The site on this bacterial acyltransferase posed a problem of mixed charge. Arginines lay close to aspartates and a glutamate across a surface of strands and loops, with mostly small residues between them. A binder had to accommodate both signs of charge with little large hydrophobic surface to hold on to.

The target sequence was: MNLRSTARSNPLGPNHPVIISTRRAGARLTIGDDFGMTGGSLVCDERISIGDRVWVGANTVIADTDFHPLQPQQRKAAPLDAKTAPIAIADDVFIGMDALILKGVSIGAGAVIGAGSVLRRDVPAGAIVAGNPAVVVGELTD

The starting binder was a nanobody of 114 residues: QVQLVESGGGLVQVGGSLRLSCVVSGSFPIDKPIGWYRQAPGKRREMVADILTPTAIDYAGSVKGRFTISRDNAKKTSYLQMNNVKPEDTGVYYCRLNTADGYWGQGTQVTVSS

In silico complex, binder last:
């Protein structure tokens, strides 16, 4: 595991030290071998699974929670009672810088997530995605 | 749309075994997490077991070594094999297809008696 948290640890400079949070009782974060990340955040309120050889570009956020309820009255009454859904990132995934991986997203093995992408839907294995919302723009073959 | 229907619940003696089934109508994506959760009276719903990728399976510490999750893609079904059950395993068991909005079954009651 390689967590780069200083401004000098990567030429892009992290926006802050890497933040890894398990904020709720029973939250389960698992990370495989050879994981790399520069700055950014992993926020796990329910379940995040990251496979082997996953590399995450500078300042990307991976969060399995809405952080707050979406309905205004619920947010006023219980601001921390947010919906969650598990995130699964398979082996050999590359995630570009400044991406947002939102709750409930599964990323198939070998996929490439373009810089600045916002993932709201699953990414097929070997796909290349980009944009907000992210869409398939290509695929890895050989 | 997706519907999940649990079955196989009922009364089981301490130390016994029970197999729960969750049949998924519609899409059954093999690379999307599917999980089993349970809720005892007066307690929060908790994860019991999940299949996060075809090769990544996880269990709550309280059931590890006793419960086994599996899936049969041809039958669009997930199973939870419950062995050596304990009184604290009593509760309503739900399966979930883990999307951003989540699809839940209606639940099946498991009651462990001495």
């Amino acid at each position: 595991m390689n967590l780069r948290s200083t401004a000098r640890s990567n030429p892009l400079g992290p926006n802050h030290p890497v933040i890894i949070s398990t904020r709720r009782a029973g939250a389960r974060l698992t990370i495989g071998d050879d994981f790399g990340m520069t700055g950014g955040s992993l926020v796990c309120d329910e379940r995040i699974s990251i496979g082997d050889r996953v590399w995450v570009g500078a300042n990307t956020v991976i969060a399995d929670t809405d952080f707050h309820p979406l309905q205004p009255q619920q947010r006023k009454a219980a601001p921390l009672d947010a919906k969650t859904a598990p995130i699964a990132i398979a082996d050999d995934v590359f995630i570009g810088m400044d991406a947002l991986i939102l709750k409930g997203v599964s990323i198939g093995a070998g996929a490439v997530i373009g810089a600045g992408s916002v993932l709201r839907r699953d990414v097929p294995a070997g796909a290349i995605v980009a944009g907000n919302p992210a869409v398939v723009v290509g695929e890895l073959t050989d | 749309q997706v519907q999940l229907v649990e079955s196989g619940g009922g009364l089981v003696q301490v130390g016994g075994s029970l197999r729960l089934s969750c049949v998924v109508s519609g899409s059954f994506p093999i690379d999307k997490p599917i999980g089993w959760y349970r809720q005892a009276p007066g307690k929060r719903r908790e994860m019991v077991a999940d299949i996060l990728t075809p090769t990544a399976i996880d269990y709550a510490g309280s059931v590890k070594g006793r419960f086994t999750i599996s899936r049969d893609n041809a039958k669009k079904t997930s199973y939870l094999q419950m062995n050596n059950v304990k009184p604290e395993d009593t509760g309503v068991y739900y399966c979930r297809l883990n999307t951003a909005d989540g699809y839940w079954g209606q639940g099946t009651q498991v009651t462990v008696s001495s």

Numbering runs sequentially along each chain, not by an antibody scheme. All structures were predicted, and the effect of each edit was judged from the modelled interface rather than measured.

At the start, the binder's CDR2 faced two target arginines: Asp50 paired with Arg47, Asp58 paired with both Arg28 and Arg47, and the Tyr59 backbone hydrogen-bonded to Arg28. Lys32 in CDR1 formed a salt bridge with the target's Asp122, while framework Tyr37 and CDR3 Arg96 met its Glu46. Each variant was compared with the reference, meaning the best design up to that point.

The first edit, A100G, removed the methyl group of a CDR3 alanine that only grazed the target's Ala85, Lys103 and Gly104. The variant came out behind in the prediction and was dropped. It could not be placed on the target with confidence, so there were no new contacts to interpret. Glycine may have made the loop too flexible.

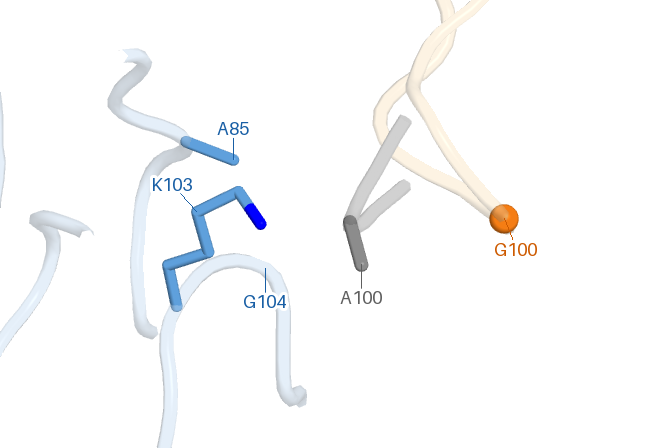
A100G laid onto the earlier design's pose near target Ala85, Lys103 and Gly104, with the old side chain gray, the new one orange and target residues blue. These views use one predicted model apiece and draw its polar contacts as dashes; a bond that most other predictions lack is treated as absent in the text.

N98Y replaced a CDR3 asparagine that rested against the target's Pro86. The modelled interface improved greatly, and this variant became the reference. Tyr98 also lay against Pro86, and aromatic rings often stack well on proline, which may explain part of the gain. Elsewhere, the binder's Arg96 now packed against Pro86 and its Met47 against the target's Arg47, while binder Asp58 lost its packing on that arginine.

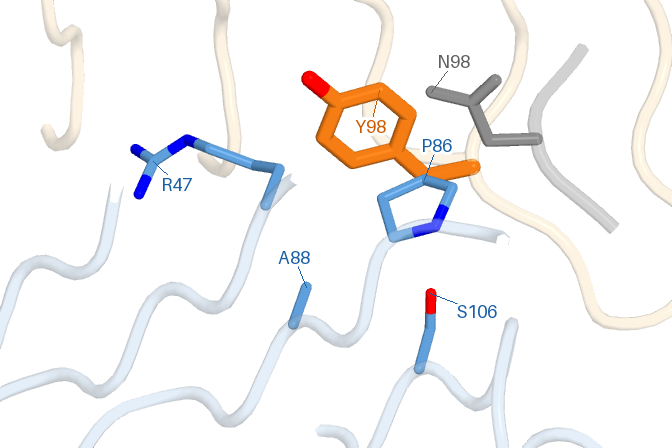
N98Y with target Arg47, Pro86, Ala88 and Ser106.

In CDR2, A56R put a long, positive side chain in place of an alanine that had no consistent contact with the target. The predicted effect was positive, and the edit was carried forward. Arg56 formed salt bridges with the target's Asp52 and Asp91. It probably helped by reaching a pair of carboxylates that alanine could neither touch nor complement.

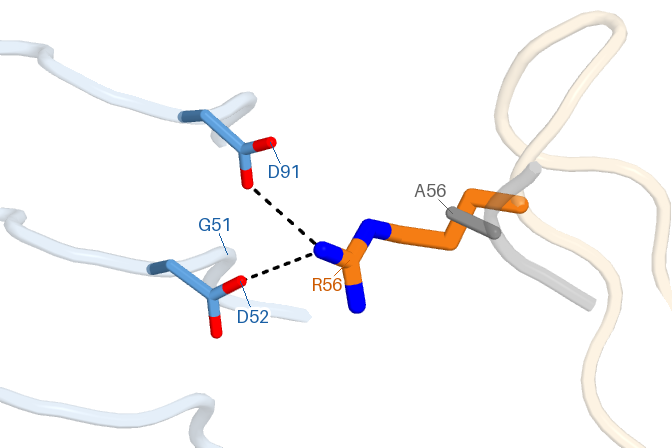
A56R with target Gly51, Asp52 and Asp91.

R56Y then exchanged that arginine, with its bridges to Asp52 and Asp91, for a tyrosine. This variant was inferior by the score, so Arg56 stayed. Tyr56 only brushed the target's Ser49, and both salt bridges were gone. A large neutral side chain apparently could not stand in for a positive charge beside two aspartates.

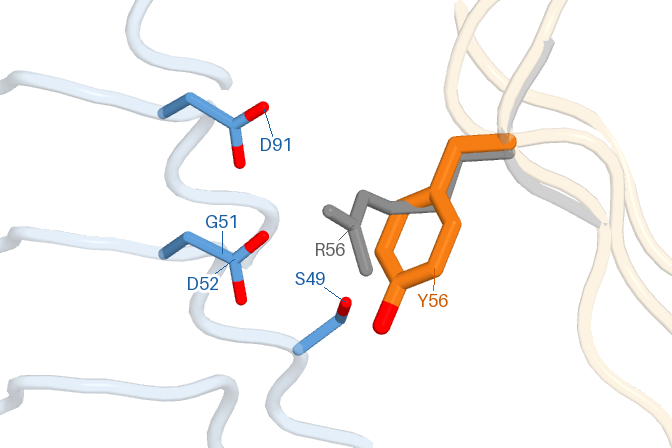
R56Y with target Ser49, Gly51, Asp52 and Asp91.

R96T shortened a CDR3 arginine that formed a salt bridge with the target's Glu46 and a hydrogen bond to the backbone of its Thr84. The edit was computed to be strongly favorable and joined the reference. Thr96 itself made no lasting contact, but the binder's framework engaged differently: Arg45 paired with target Glu46, Arg44 paired with target Asp81, and Tyr37 packed against target Arg47. Tyr37 gave up its hydrogen bond to Glu46, the binder's Lys32 lost one to target Ser106, and Tyr98 no longer packed on Arg47.

One plausible reading is that Arg96 had occupied a partner that Arg45 could use to better overall effect. A residue with good contacts of its own may still stand in the way of a better arrangement.

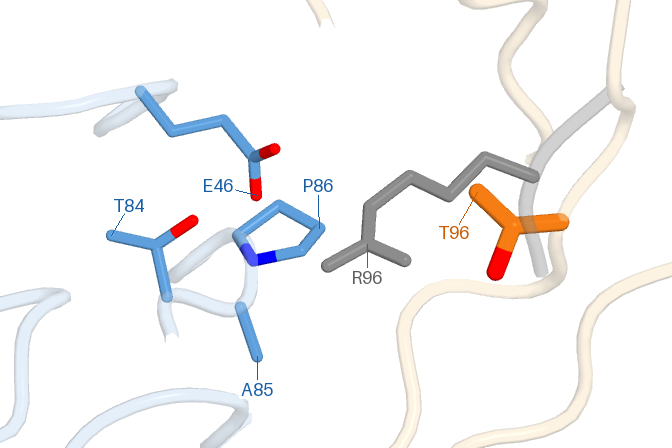
R96T with target Glu46, Thr84, Ala85 and Pro86.

K32R changed the CDR1 lysine that paired with the target's Asp122. The prediction was essentially unchanged, and the reference kept its lysine. Arg32 made the same salt bridge, suggesting that either positive group could serve this carboxylate.

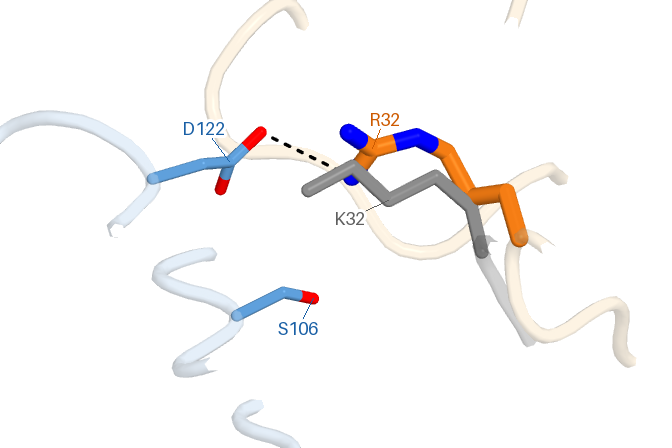
K32R with target Ser106 and Asp122.

T55K introduced a positive charge at a CDR2 threonine with no regular target contact. The variant came out about level with the reference and was not adopted. Lys55 found no steady partner either. Although it was next to Arg56 in sequence, it seemed to have no acidic group within useful reach.

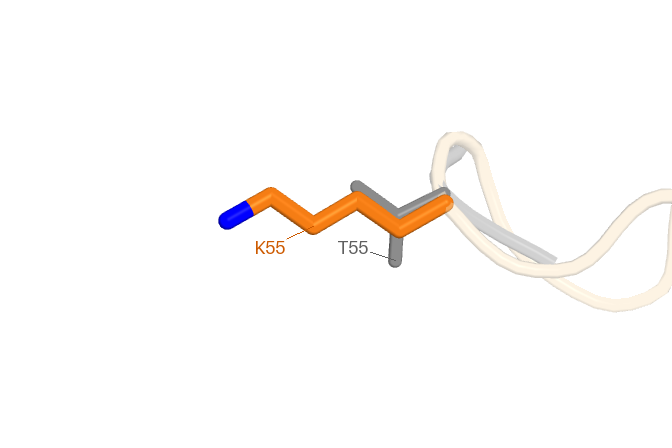
T55K, with no target residue close enough to be drawn.

Y98F removed the hydroxyl from the CDR3 tyrosine, which in the reference packed against the target's Pro86 and Ala88. The modelled interface deteriorated sharply, and Tyr98 was retained. Phe98 kept both contacts, added packing on target Arg47 and made a backbone hydrogen bond to Ser106. These contacts did not explain the loss. The comparison pointed to the hydroxyl as important, although no target partner for it was identified.

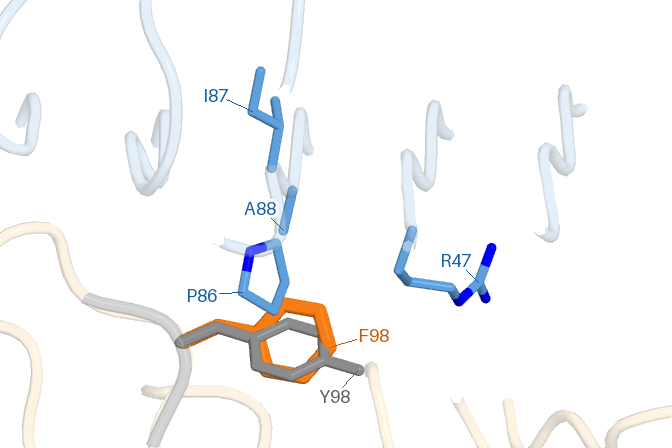
Y98F with target Arg47, Pro86, Ile87 and Ala88.

Y98N restored the original asparagine in place of the ring lying on Pro86 and Ala88, now with Arg56 and Thr96 present. The predicted effect was strongly negative, and the reversion was discarded. Asn98 touched Pro86 and hydrogen-bonded through its backbone to Ser106, but no longer packed on Ala88. The binder's Pro33 and Leu52 settled against Ala88 instead, Leu52 also met target Ile50, and Arg56 lost its bridge to Asp91. The advantage of tyrosine had thus survived the other edits, perhaps partly because it helped to position the neighboring loops.

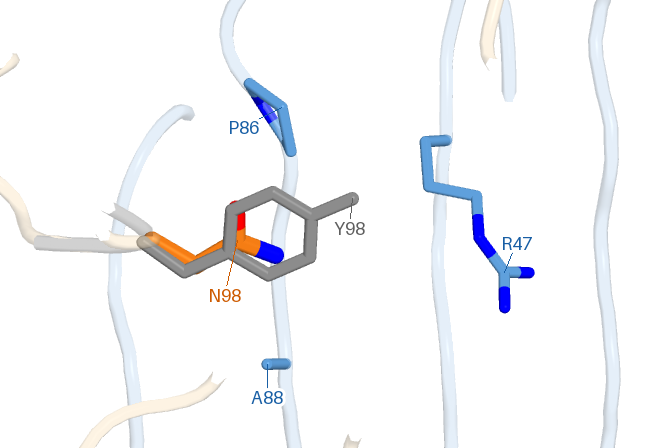
Y98N with target Arg47, Pro86 and Ala88.

With Y98K, a flexible, charged side chain replaced the same tyrosine over Pro86 and Ala88. This variant fell far behind in the prediction and was set aside. Lys98 still packed on Pro86 but brought its charge close to the target's Arg47, where repulsion probably added to the cost of losing tyrosine. The binder's Arg45 lost its hydrogen bond to the Thr84 backbone, and its Thr99 lost one to Asp122. New packing of binder Pro33 and Leu52 on Ala88, and of Arg56 on target Gly51, did not compensate.

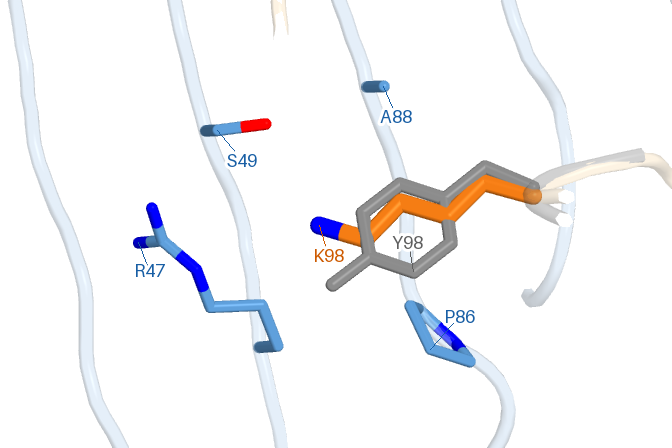
Y98K with target Arg47, Ser49, Pro86 and Ala88.

P33A altered a CDR1 proline that lightly touched the target's Ala88 and Ser106. The computed effect was neutral, leaving the reference as it was. Ala33 had no persistent contact, so neither the proline's marginal contacts nor its rigidity seemed to contribute much.

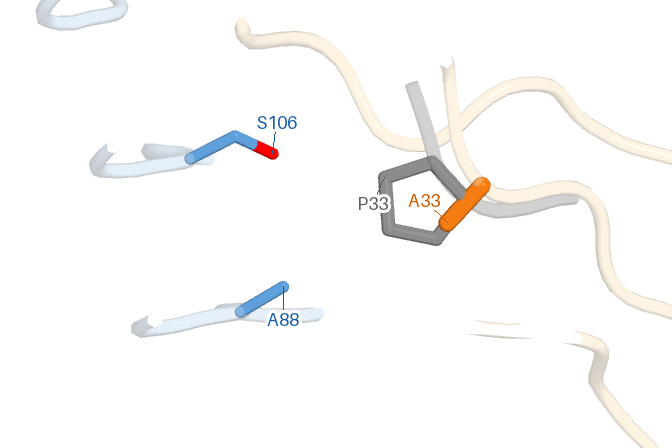
P33A with target Ala88 and Ser106.

D50W substituted a bulky aromatic residue for the CDR2 aspartate that paired with the target's Arg47. The edit was computed to be highly unfavorable and was rejected. No reliable binding pose emerged. Loss of the salt bridge and crowding by the indole were both plausible causes, and this variant could not separate them.

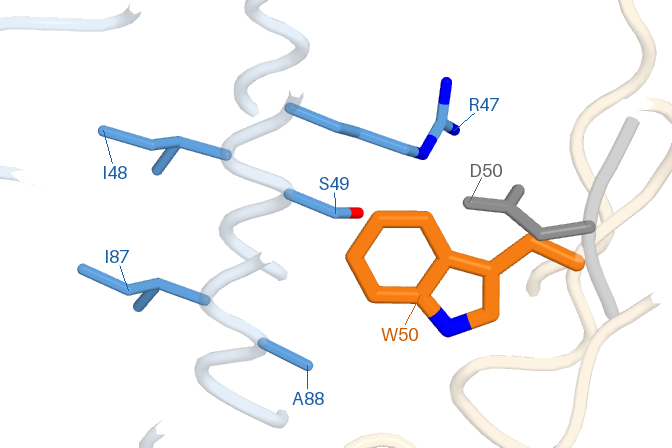
D50W with target Arg47, Ile48, Ser49, Ile87 and Ala88.

Y98W enlarged the aromatic side chain that covered Pro86 and Ala88. By the score it was far inferior, and tyrosine remained. Trp98 touched more of the target, adding Arg47, Ser49 and Ile87, but the binder shifted. Its Tyr37 lost packing on target Glu46 and Arg47, and its Arg44 left Asp81 and packed on target Ala25. Binder Lys32 gained hydrogen bonds to Ser106 and the Gly104 backbone. The larger ring seemed to win local contacts at the expense of the framework's fit.

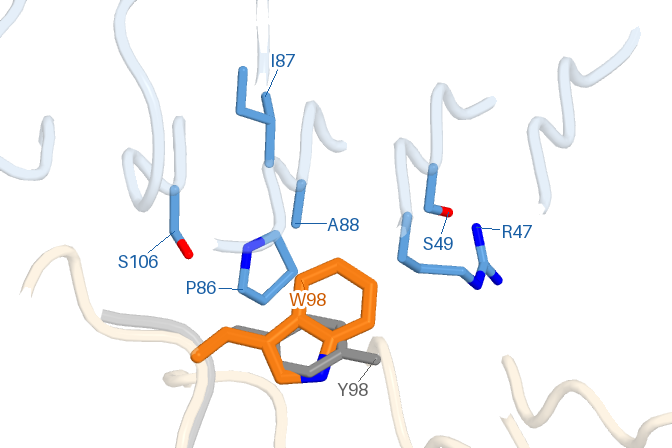
Y98W with target Arg47, Ser49, Pro86, Ile87, Ala88 and Ser106.

R56K swapped the CDR2 arginine bridging the target's Asp52 and Asp91 for the other long, positive residue. The modelled interface held steady, and Arg56 was kept. Lys56 made both salt bridges. Together with the alanine and tyrosine results, this suggested that the position needed charge and reach rather than a guanidinium group specifically.

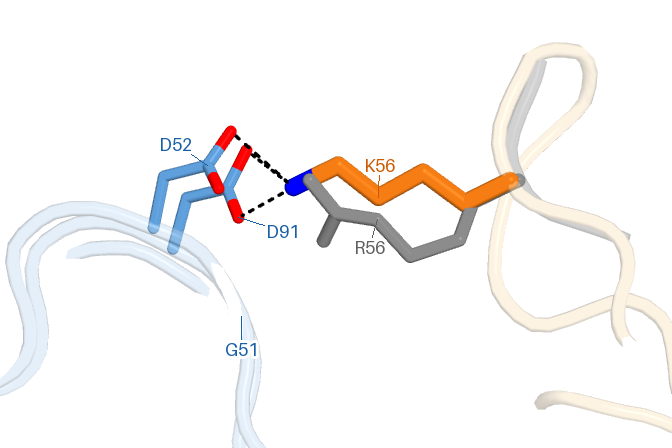
R56K with target Gly51, Asp52 and Asp91.

Y98L placed a branched aliphatic side chain where tyrosine met Pro86 and Ala88. The predicted effect was large and negative, so the reference stood. Leu98 packed on Pro86 and made a backbone hydrogen bond to Ser106, but lacked the Ala88 contact. As with phenylalanine, hydrophobic character alone appeared insufficient.

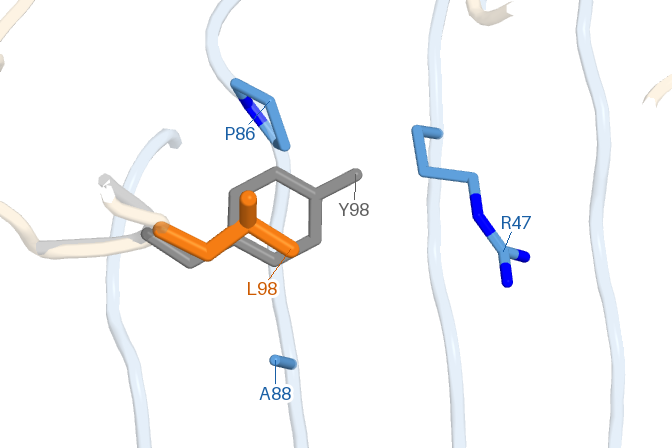
Y98L with target Arg47, Pro86 and Ala88.

L52T put a smaller, more polar residue in place of the CDR2 leucine that lay against the target's Ser49. The variant was neither clearly ahead nor behind in the prediction and was not taken forward. Thr52 only skimmed Ser49, which implied that the leucine's packing had added little.

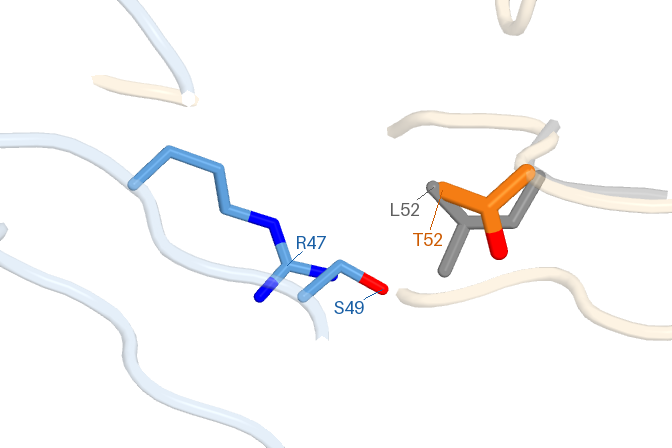
L52T with target Arg47 and Ser49.

The best design overall carried A56R/R96T/N98Y. It was far superior to the start by the score, and its interface was predicted with confidence.

Its sequence was: QVQLVESGGGLVQVGGSLRLSCVVSGSFPIDKPIGWYRQAPGKRREMVADILTPTRIDYAGSVKGRFTISRDNAKKTSYLQMNNVKPEDTGVYYCTLYTADGYWGQGTQVTVSS

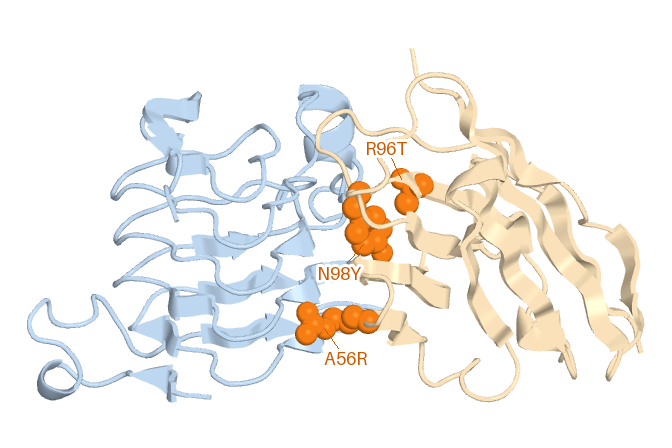
The whole final complex, with the target pale blue, the binder pale orange and the side chains that differ from the start as orange spheres.

For this target, the predictions favored a tyrosine at binder position 98, lying over the target's Pro86 and Ala88, with charges matched to partners around it. They favored arginine or lysine at 56 for Asp52 and Asp91, and accepted either at 32 for Asp122. They preferred aspartate to tryptophan at 50, opposite Arg47, and alanine to glycine at 100, where the final model showed backbone hydrogen bonds to target Gly104 and Asp122. At 96 they preferred a short, neutral threonine to arginine, with framework Arg45 and Arg44 then engaging Glu46 and Asp81.

Other binder residues supported the final model but were never varied: Asp58 paired with the target's Arg28 and Arg47, Asp101 paired with its Arg121, and framework Tyr37, Met47 and Trp104 packed around its Arg47 and Pro86. Positions 33, 52 and 55 were indifferent to the one substitution tried at each. The predictions argued against losing the positive charge at 56, putting a bulky neutral residue at 50, and making any of the tested replacements for Tyr98, even ones that touched more of the target.